Redesigning a minibinder against a Gaiella GGDEF protein

The target is a GGDEF domain-containing protein from Gaiella sp. Its site is a largely hydrophobic helical surface, bordered by charged residues and an adjoining loop.

Target sequence: MAEAAADRAAAARDRAEAERLRDEAAAMLTLAATDELTGAWSRRFGLDELEKTRVRAHREETRLVLVFVDVDKLKHINDQHGHQAGDELLGLIGYVVRAHLRPYDVAVRYGGDEFVCGIPNTSEADARARFGEIATVLKLLDREHSISFGVAEAGLGESLNRLIMRADADLLQARESRRFA

Starting minibinder, 92 residues: RRNFLNREILNFIASFLKERSEADKEGRKKLVEEYKKYFREYLEEYIEEADDEEKEELRRFQEEMVEVLEDEDLDDEELGRKFFRLLIKAHR

Predicted complex (target, then binder):
Amino acid sequence: MAEAAADRAAAARDRAEAERLRDEAAAMLTLAATDELTGAWSRRFGLDELEKTRVRAHREETRLVLVFVDVDKLKHINDQHGHQAGDELLGLIGYVVRAHLRPYDVAVRYGGDEFVCGIPNTSEADARARFGEIATVLKLLDREHSISFGVAEAGLGESLNRLIMRADADLLQARESRRFA
Amino acid sequence: RRNFLNREILNFIASFLKERSEADKEGRKKLVEEYKKYFREYLEEYIEEADDEEKEELRRFQEEMVEVLEDEDLDDEELGRKFFRLLIKAHR
Repeated sequence: MAEAAADRAAAARDRAEAERLRDEAAAMLTLAATDELTGAWSRRFGLDELEKTRVRAHREETRLVLVFVDVDKLKHINDQHGHQAGDELLGLIGYVVRAHLRPYDVAVRYGGDEFVCGIPNTSEADARARFGEIATVLKLLDREHSISFGVAEAGLGESLNRLIMRADADLLQARESRRFA
Repeated sequence: RRNFLNREILNFIASFLKERSEADKEGRKKLVEEYKKYFREYLEEYIEEADDEEKEELRRFQEEMVEVLEDEDLDDEELGRKFFRLLIKAHR
């Protein structure tokens, strides 16, 4: 009687501690997985999420579009207005990008001034329109706030690395057009 | 889950800036009153569901947005920068 009650109490304490440790571990993983400044996935965890998205799209025979984003002239903003100004811009871009994405869309901070977004079940045209809206919002808030982006739709069996490279190449083509205009 | 800093606020700001840039002085006054009313109504839904501390923060943000909307002396660029600063402050 008393021994059985003590065993149940000990088991209850063990379950409570296990739940607390699990919650702490989940919170720590969230901190490691996301970029605190932008709210986007960190590069390592984000690339894993993009690969999961690619595999799912391939399995389900659905479309996947990848968007590569660069923040125009971030170094210039940092040099002219300080590091805090650059961080504020990155934070806003992260917010604006995520506000225009669905729960199943993936946004990754790929580099210091680079984002990569994976958008399942969409077309290149729709992705371009969405990121055009993002660019417009940023510019309306401040003319110095500009992004460049490139788009690529996943081909059958195409690796994530090749898809990223094609989106990046599309971005570079768009930048070169503006440079010579 | 309900985050009031979403695409709807961005669309609200973008629409206001576009329509304001196209309006004459009298049209701007009418536009401001319409956007103030809409924004207040938008936030009230979130305010009603918030705890006391969050309610205070939301009402302060509501007032700050209304003040920016009402600032008739700003050109479009200055207005955009004020919205930017508000968003950064609220995002933190």

All structures and outcomes here are computed rather than measured, with each mutation judged from a prediction of the interface.

At the start, binder Leu5, Leu10 and His91 gather around target Tyr95, while binder Phe84, Leu87 and Ile88 cover target Leu92. Binder arginines form salt bridges with target Glu88 and Glu133. Each candidate is made from the best design so far, called the parent, and compared with it.

The first candidate changes Ile88 to Leu in the binder's fourth helix, where isoleucine touches target Glu88 and Leu92. The predicted effect is positive, and the mutation is kept. Leucine touches only Glu88 in this model, and binder Leu10 loses target Val137, so the contacts do not explain the gain.

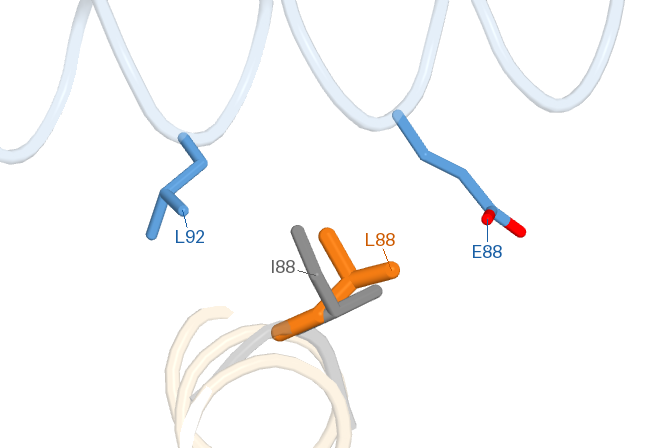
Binder Ile88 (gray) to Leu (orange), with target Glu88 and Leu92 in blue. Only one of the repeated predictions is pictured each time, with dashes for its possible hydrogen bonds; the description keeps to bonds found in a majority of the models.

On the same helix, Arg85 to His replaces a salt bridge partner of target Glu88. Predicted binding is about the same, and the parent stays. Histidine only grazes Glu88, and binder His91 loses a hydrogen bond to target Arg98, suggesting that neither polar link contributes much.

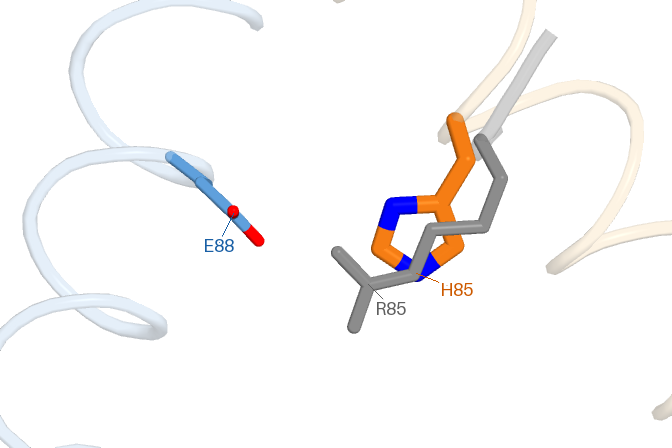
Binder Arg85 to His, beside target Glu88.

Arg81 to Trp alters a fourth-helix residue that forms a salt bridge with target Asp142 and a backbone hydrogen bond with target Leu141. Predicted binding is far weaker, and the binder cannot be placed reliably. A rigid, bulky ring probably suits this loop less well than a flexible, positive side chain.

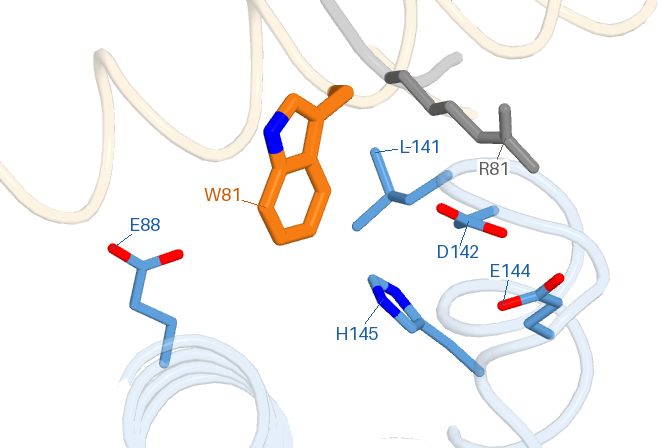
Binder Arg81 to Trp, with target Leu141, Asp142 and His145.

One turn earlier, Glu77 to Met removes the acid that pairs with target Arg143. The predicted effect is strongly negative. No dependable complex emerges, but methionine cannot form a salt bridge, so the lost charge pairing is a plausible cause.

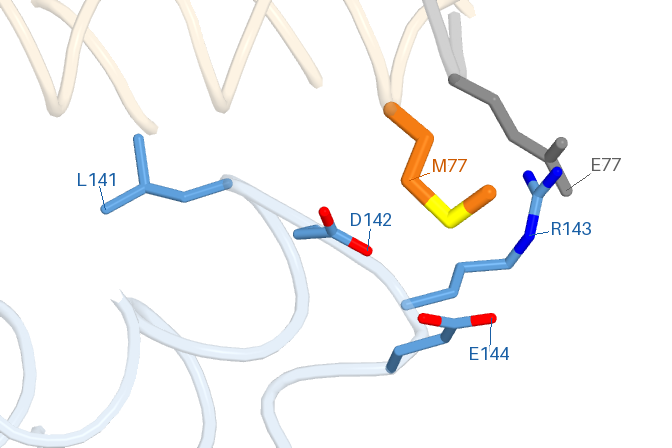
Binder Glu77 to Met, near target Asp142, Arg143 and Glu144.

In the binder's first helix, Leu10 to Phe enlarges a side chain resting against target Tyr95 and Val96. This gives much weaker predicted binding and leaves the binder's position uncertain. The space likely fits leucine too closely to admit an aromatic ring.

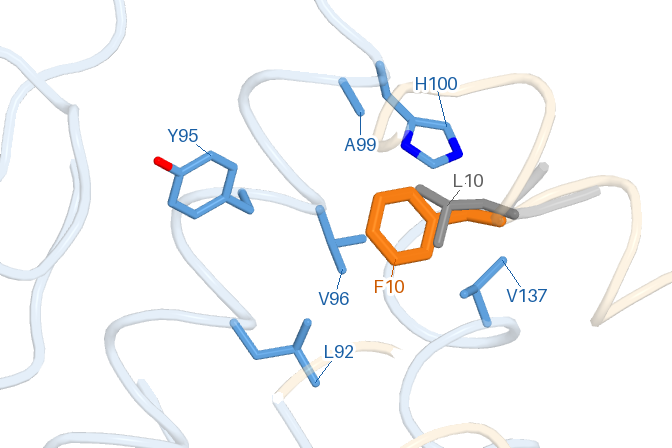
Binder Leu10 to Phe, among target Tyr95, Val96, His100 and Val137.

Leu10 to Tyr puts a hydroxyl-bearing ring at the same contact with target Tyr95 and Val96. Predicted binding is again far weaker, with no trustworthy arrangement of the chains. Since both rings fare badly, size or shape is a likelier problem than the hydroxyl.

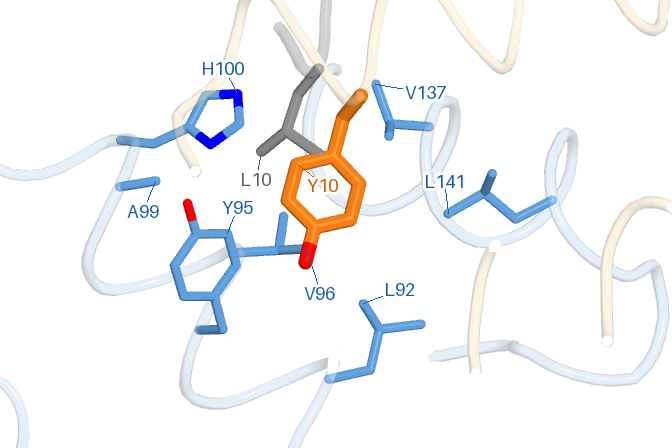
Binder Leu10 to Tyr, among target Tyr95, Val96, Val137 and Leu141.

Phe84 to Leu shortens a fourth-helix side chain that spans target Glu88, Leu92 and His145. The predicted effect is large and negative. The complex is too uncertain to read, though leucine may lack the reach to engage His145.

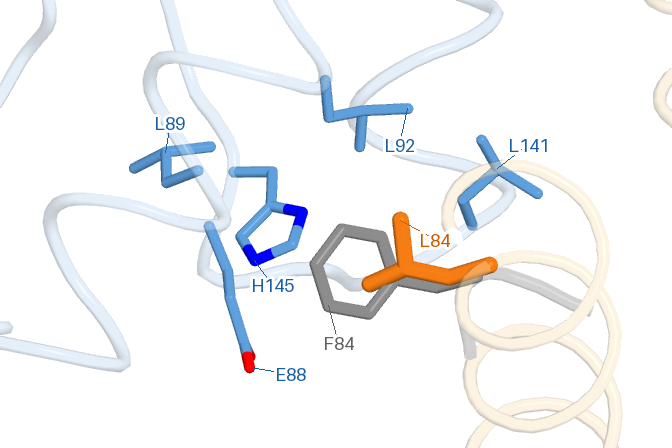
Binder Phe84 to Leu, with target Glu88, Leu92 and His145.

In the loop before the binder's first helix, Asn6 to Leu changes a residue that only brushes target Tyr95 and Ala99 in the parent. Predicted binding becomes much weaker, without a well-defined placement. Such light contacts do not account for the loss. Asparagine often caps the start of a helix, so its role may be to shape the binder.

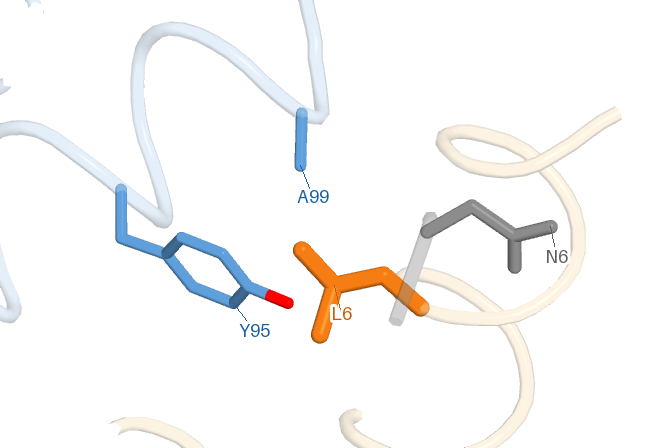
Binder Asn6 to Leu, beside target Tyr95 and Ala99.

Leu87 to Arg introduces a charge where the binder's fourth helix lies against target Leu92. A strongly negative predicted effect follows, and the docking is unreliable. Burying arginine on a hydrophobic surface would cost it its hydration, which probably explains the result.

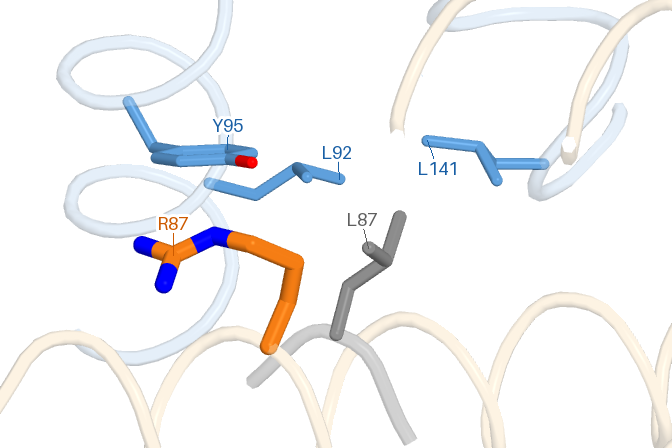
Binder Leu87 to Arg, with target Leu92, Tyr95 and Leu141.

Leu5 to Ser makes a binder loop residue small and polar where it leans on target Tyr95. Predicted binding is far weaker, and no convincing bound structure appears. Serine presumably offers too little nonpolar surface to cover the tyrosine ring.

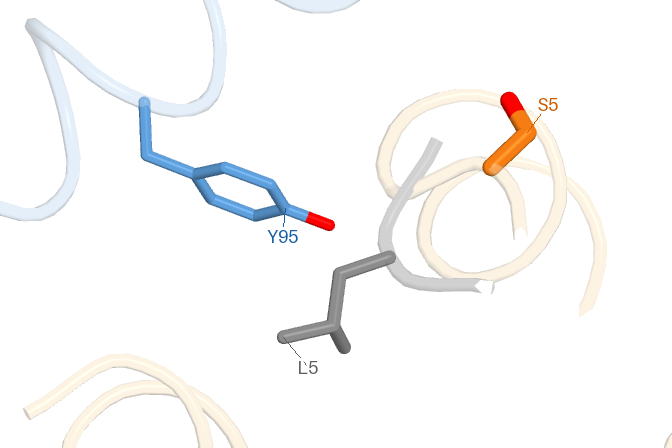
Binder Leu5 to Ser beside target Tyr95, with the variant overlaid on the parent's pose.

Leu88 to Lys revisits the binder position whose leucine touches target Glu88. The predicted effect is negative, so leucine remains. Despite the opposite charges, lysine finds no lasting partner. Binder Phe84 also loses target His145, and binder Glu77 approaches the like-charged target Asp142. A nonpolar side chain may seat this helix better.

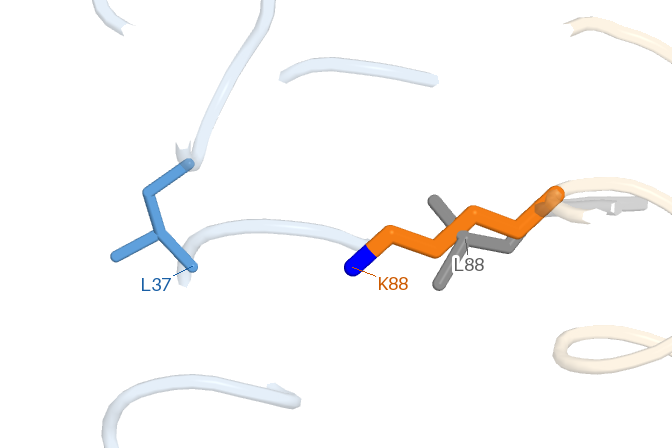
Binder Leu88 to Lys, with target Leu37 drawn and the parent overlaid on the new pose.

The next candidate combines Asn11 to Leu in the binder's first helix with Arg40 to Glu in its second. Neither original residue has a consistent target contact. Predicted binding is stronger, and both mutations are carried forward. Leu11 now meets target Glu133, while Glu40 stays off the interface. Binder Leu10 and Ala14 gain contact with target Val137, and binder Leu17 with target Leu141. Closer seating of the first helix may explain the gain, but neither mutation can be credited alone.

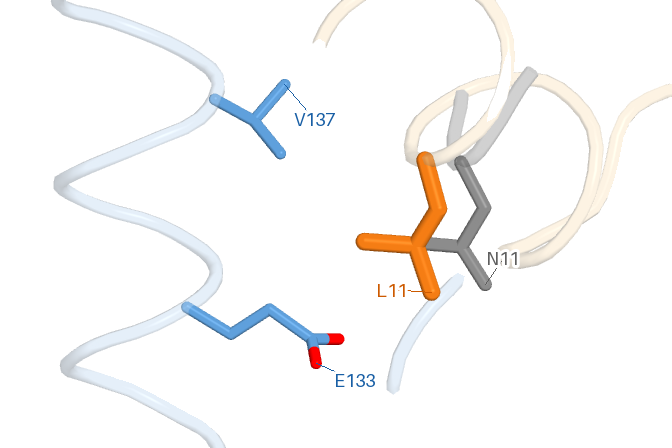
Binder Asn11 to Leu, with target Glu133 and Val137.

Phe84 to Lys exchanges the binder ring lying across target Glu88, Leu92 and His145 for a long, charged chain. Predicted binding is far stronger, and this candidate becomes the parent. Lysine runs along target Leu92 and Leu141, forms a salt bridge with Asp142 and hydrogen bonds to His145. Binder Arg81 gains packing against target Asp142, while binder Arg85 loses its bridge to target Glu88 and binder Leu87 leaves target Leu92. A nonpolar stem with a polar tip seems well suited to this boundary between hydrophobic patch and loop.

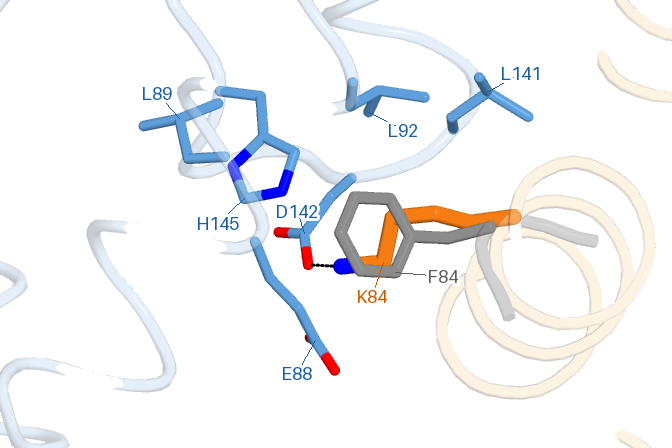
Binder Phe84 to Lys, among target Leu92, Leu141, Asp142 and His145.

Lys18 to Glu reverses the charge of a first-helix residue in faint contact with target Leu140. The predicted effect is roughly neutral, and the mutation is not kept. Glutamate rests more fully against Leu140, but that contact apparently adds little.

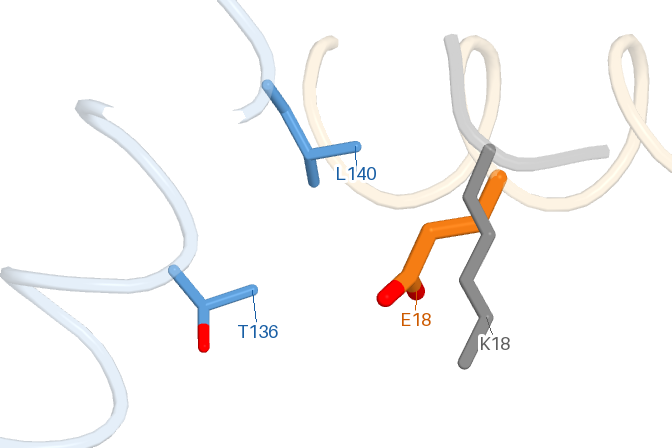
Binder Lys18 to Glu, near target Thr136 and Leu140.

Lys84 to Glu reverses the binder charge at the contact with target Leu92, Leu141, Asp142 and His145. Predicted binding is essentially unchanged, and lysine stays. Glutamate keeps the Leu92 contact and a hydrogen bond to His145 despite sitting near the negative Asp142. Binder Glu77 and Arg81 lose some contacts with the target loop. The benefit of lysine therefore probably owes more to hydrogen bonding with His145, which neither phenylalanine nor leucine offers, than to its salt bridge.

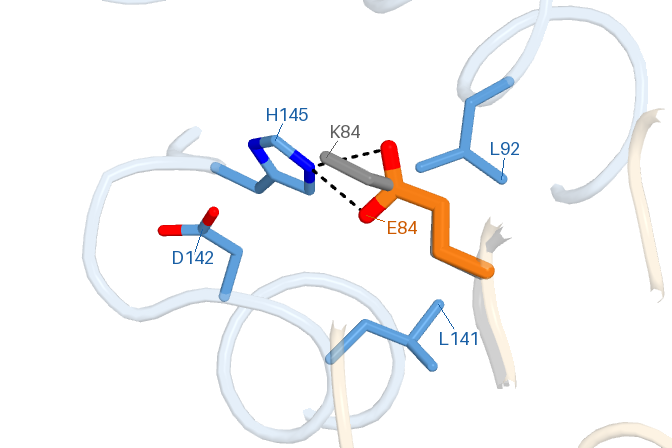
Binder Lys84 to Glu, among target Leu92, Leu141, Asp142 and His145.

Leu11 to Phe enlarges the binder side chain touching target Glu133. There is little change in predicted binding, and the parent is retained. Phenylalanine holds no regular target contact, binder Leu10 loses target Val137, and binder Arg7 nears the like-charged target Arg130. The contacts gained alongside Leu11 may thus explain only part of the earlier improvement.

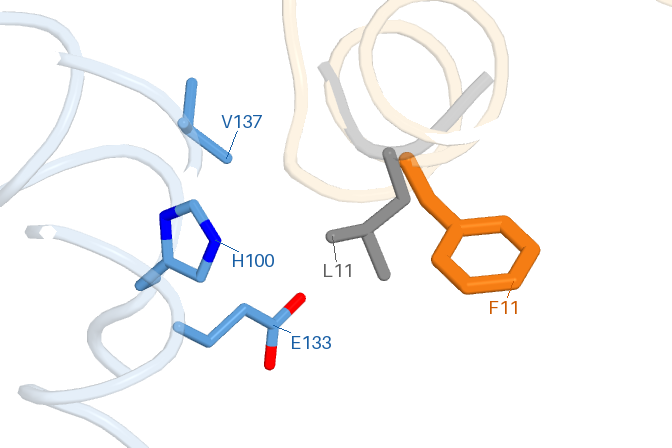
Binder Leu11 to Phe, with target His100, Glu133 and Val137.

The best design carries Asn11 to Leu, Arg40 to Glu, Phe84 to Lys and Ile88 to Leu. Its predicted binding is far stronger than that of the start, and its interface is modelled with confidence.

Final sequence: RRNFLNREILLFIASFLKERSEADKEGRKKLVEEYKKYFEEYLEEYIEEADDEEKEELRRFQEEMVEVLEDEDLDDEELGRKFKRLLLKAHR

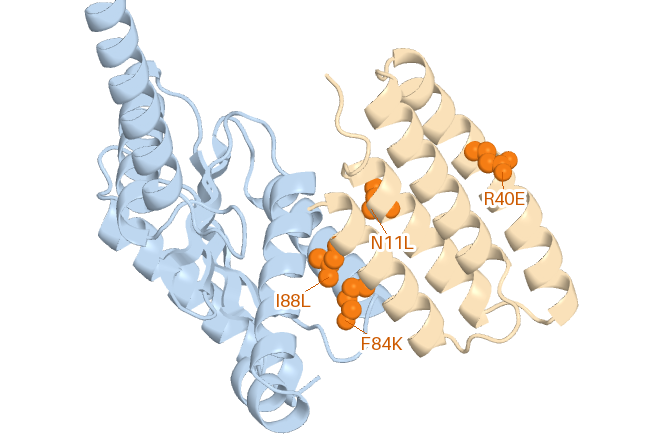
The final complex, with the target in pale blue, the binder in pale orange and the mutated side chains as orange spheres.

The predictions favor a binder with a leucine-rich center. In the final model, binder Leu5 covers target Tyr95, binder Leu10 fits among target Tyr95, Val96, His100 and Val137, and binder Leu87 spans target Tyr95 and Leu141. Binder position 88, here touching target Leu92, prefers leucine to isoleucine or lysine. Binder Leu11 and Glu40 are supported only as a pair, and positions 11, 18 and 85 each tolerate an alternative.

Along the target loop, the predictions favor long polar side chains: binder Glu77 opposite Arg143, binder Arg81 beside Asp142, and lysine or glutamate at binder position 84 to hydrogen bond with His145. They also favor keeping binder Asn6, possibly for structural reasons. The binder changes they most strongly disfavor are aromatic rings at 10 and 81, serine at 5, methionine at 77, arginine at 87, and leucine at 6 or 84.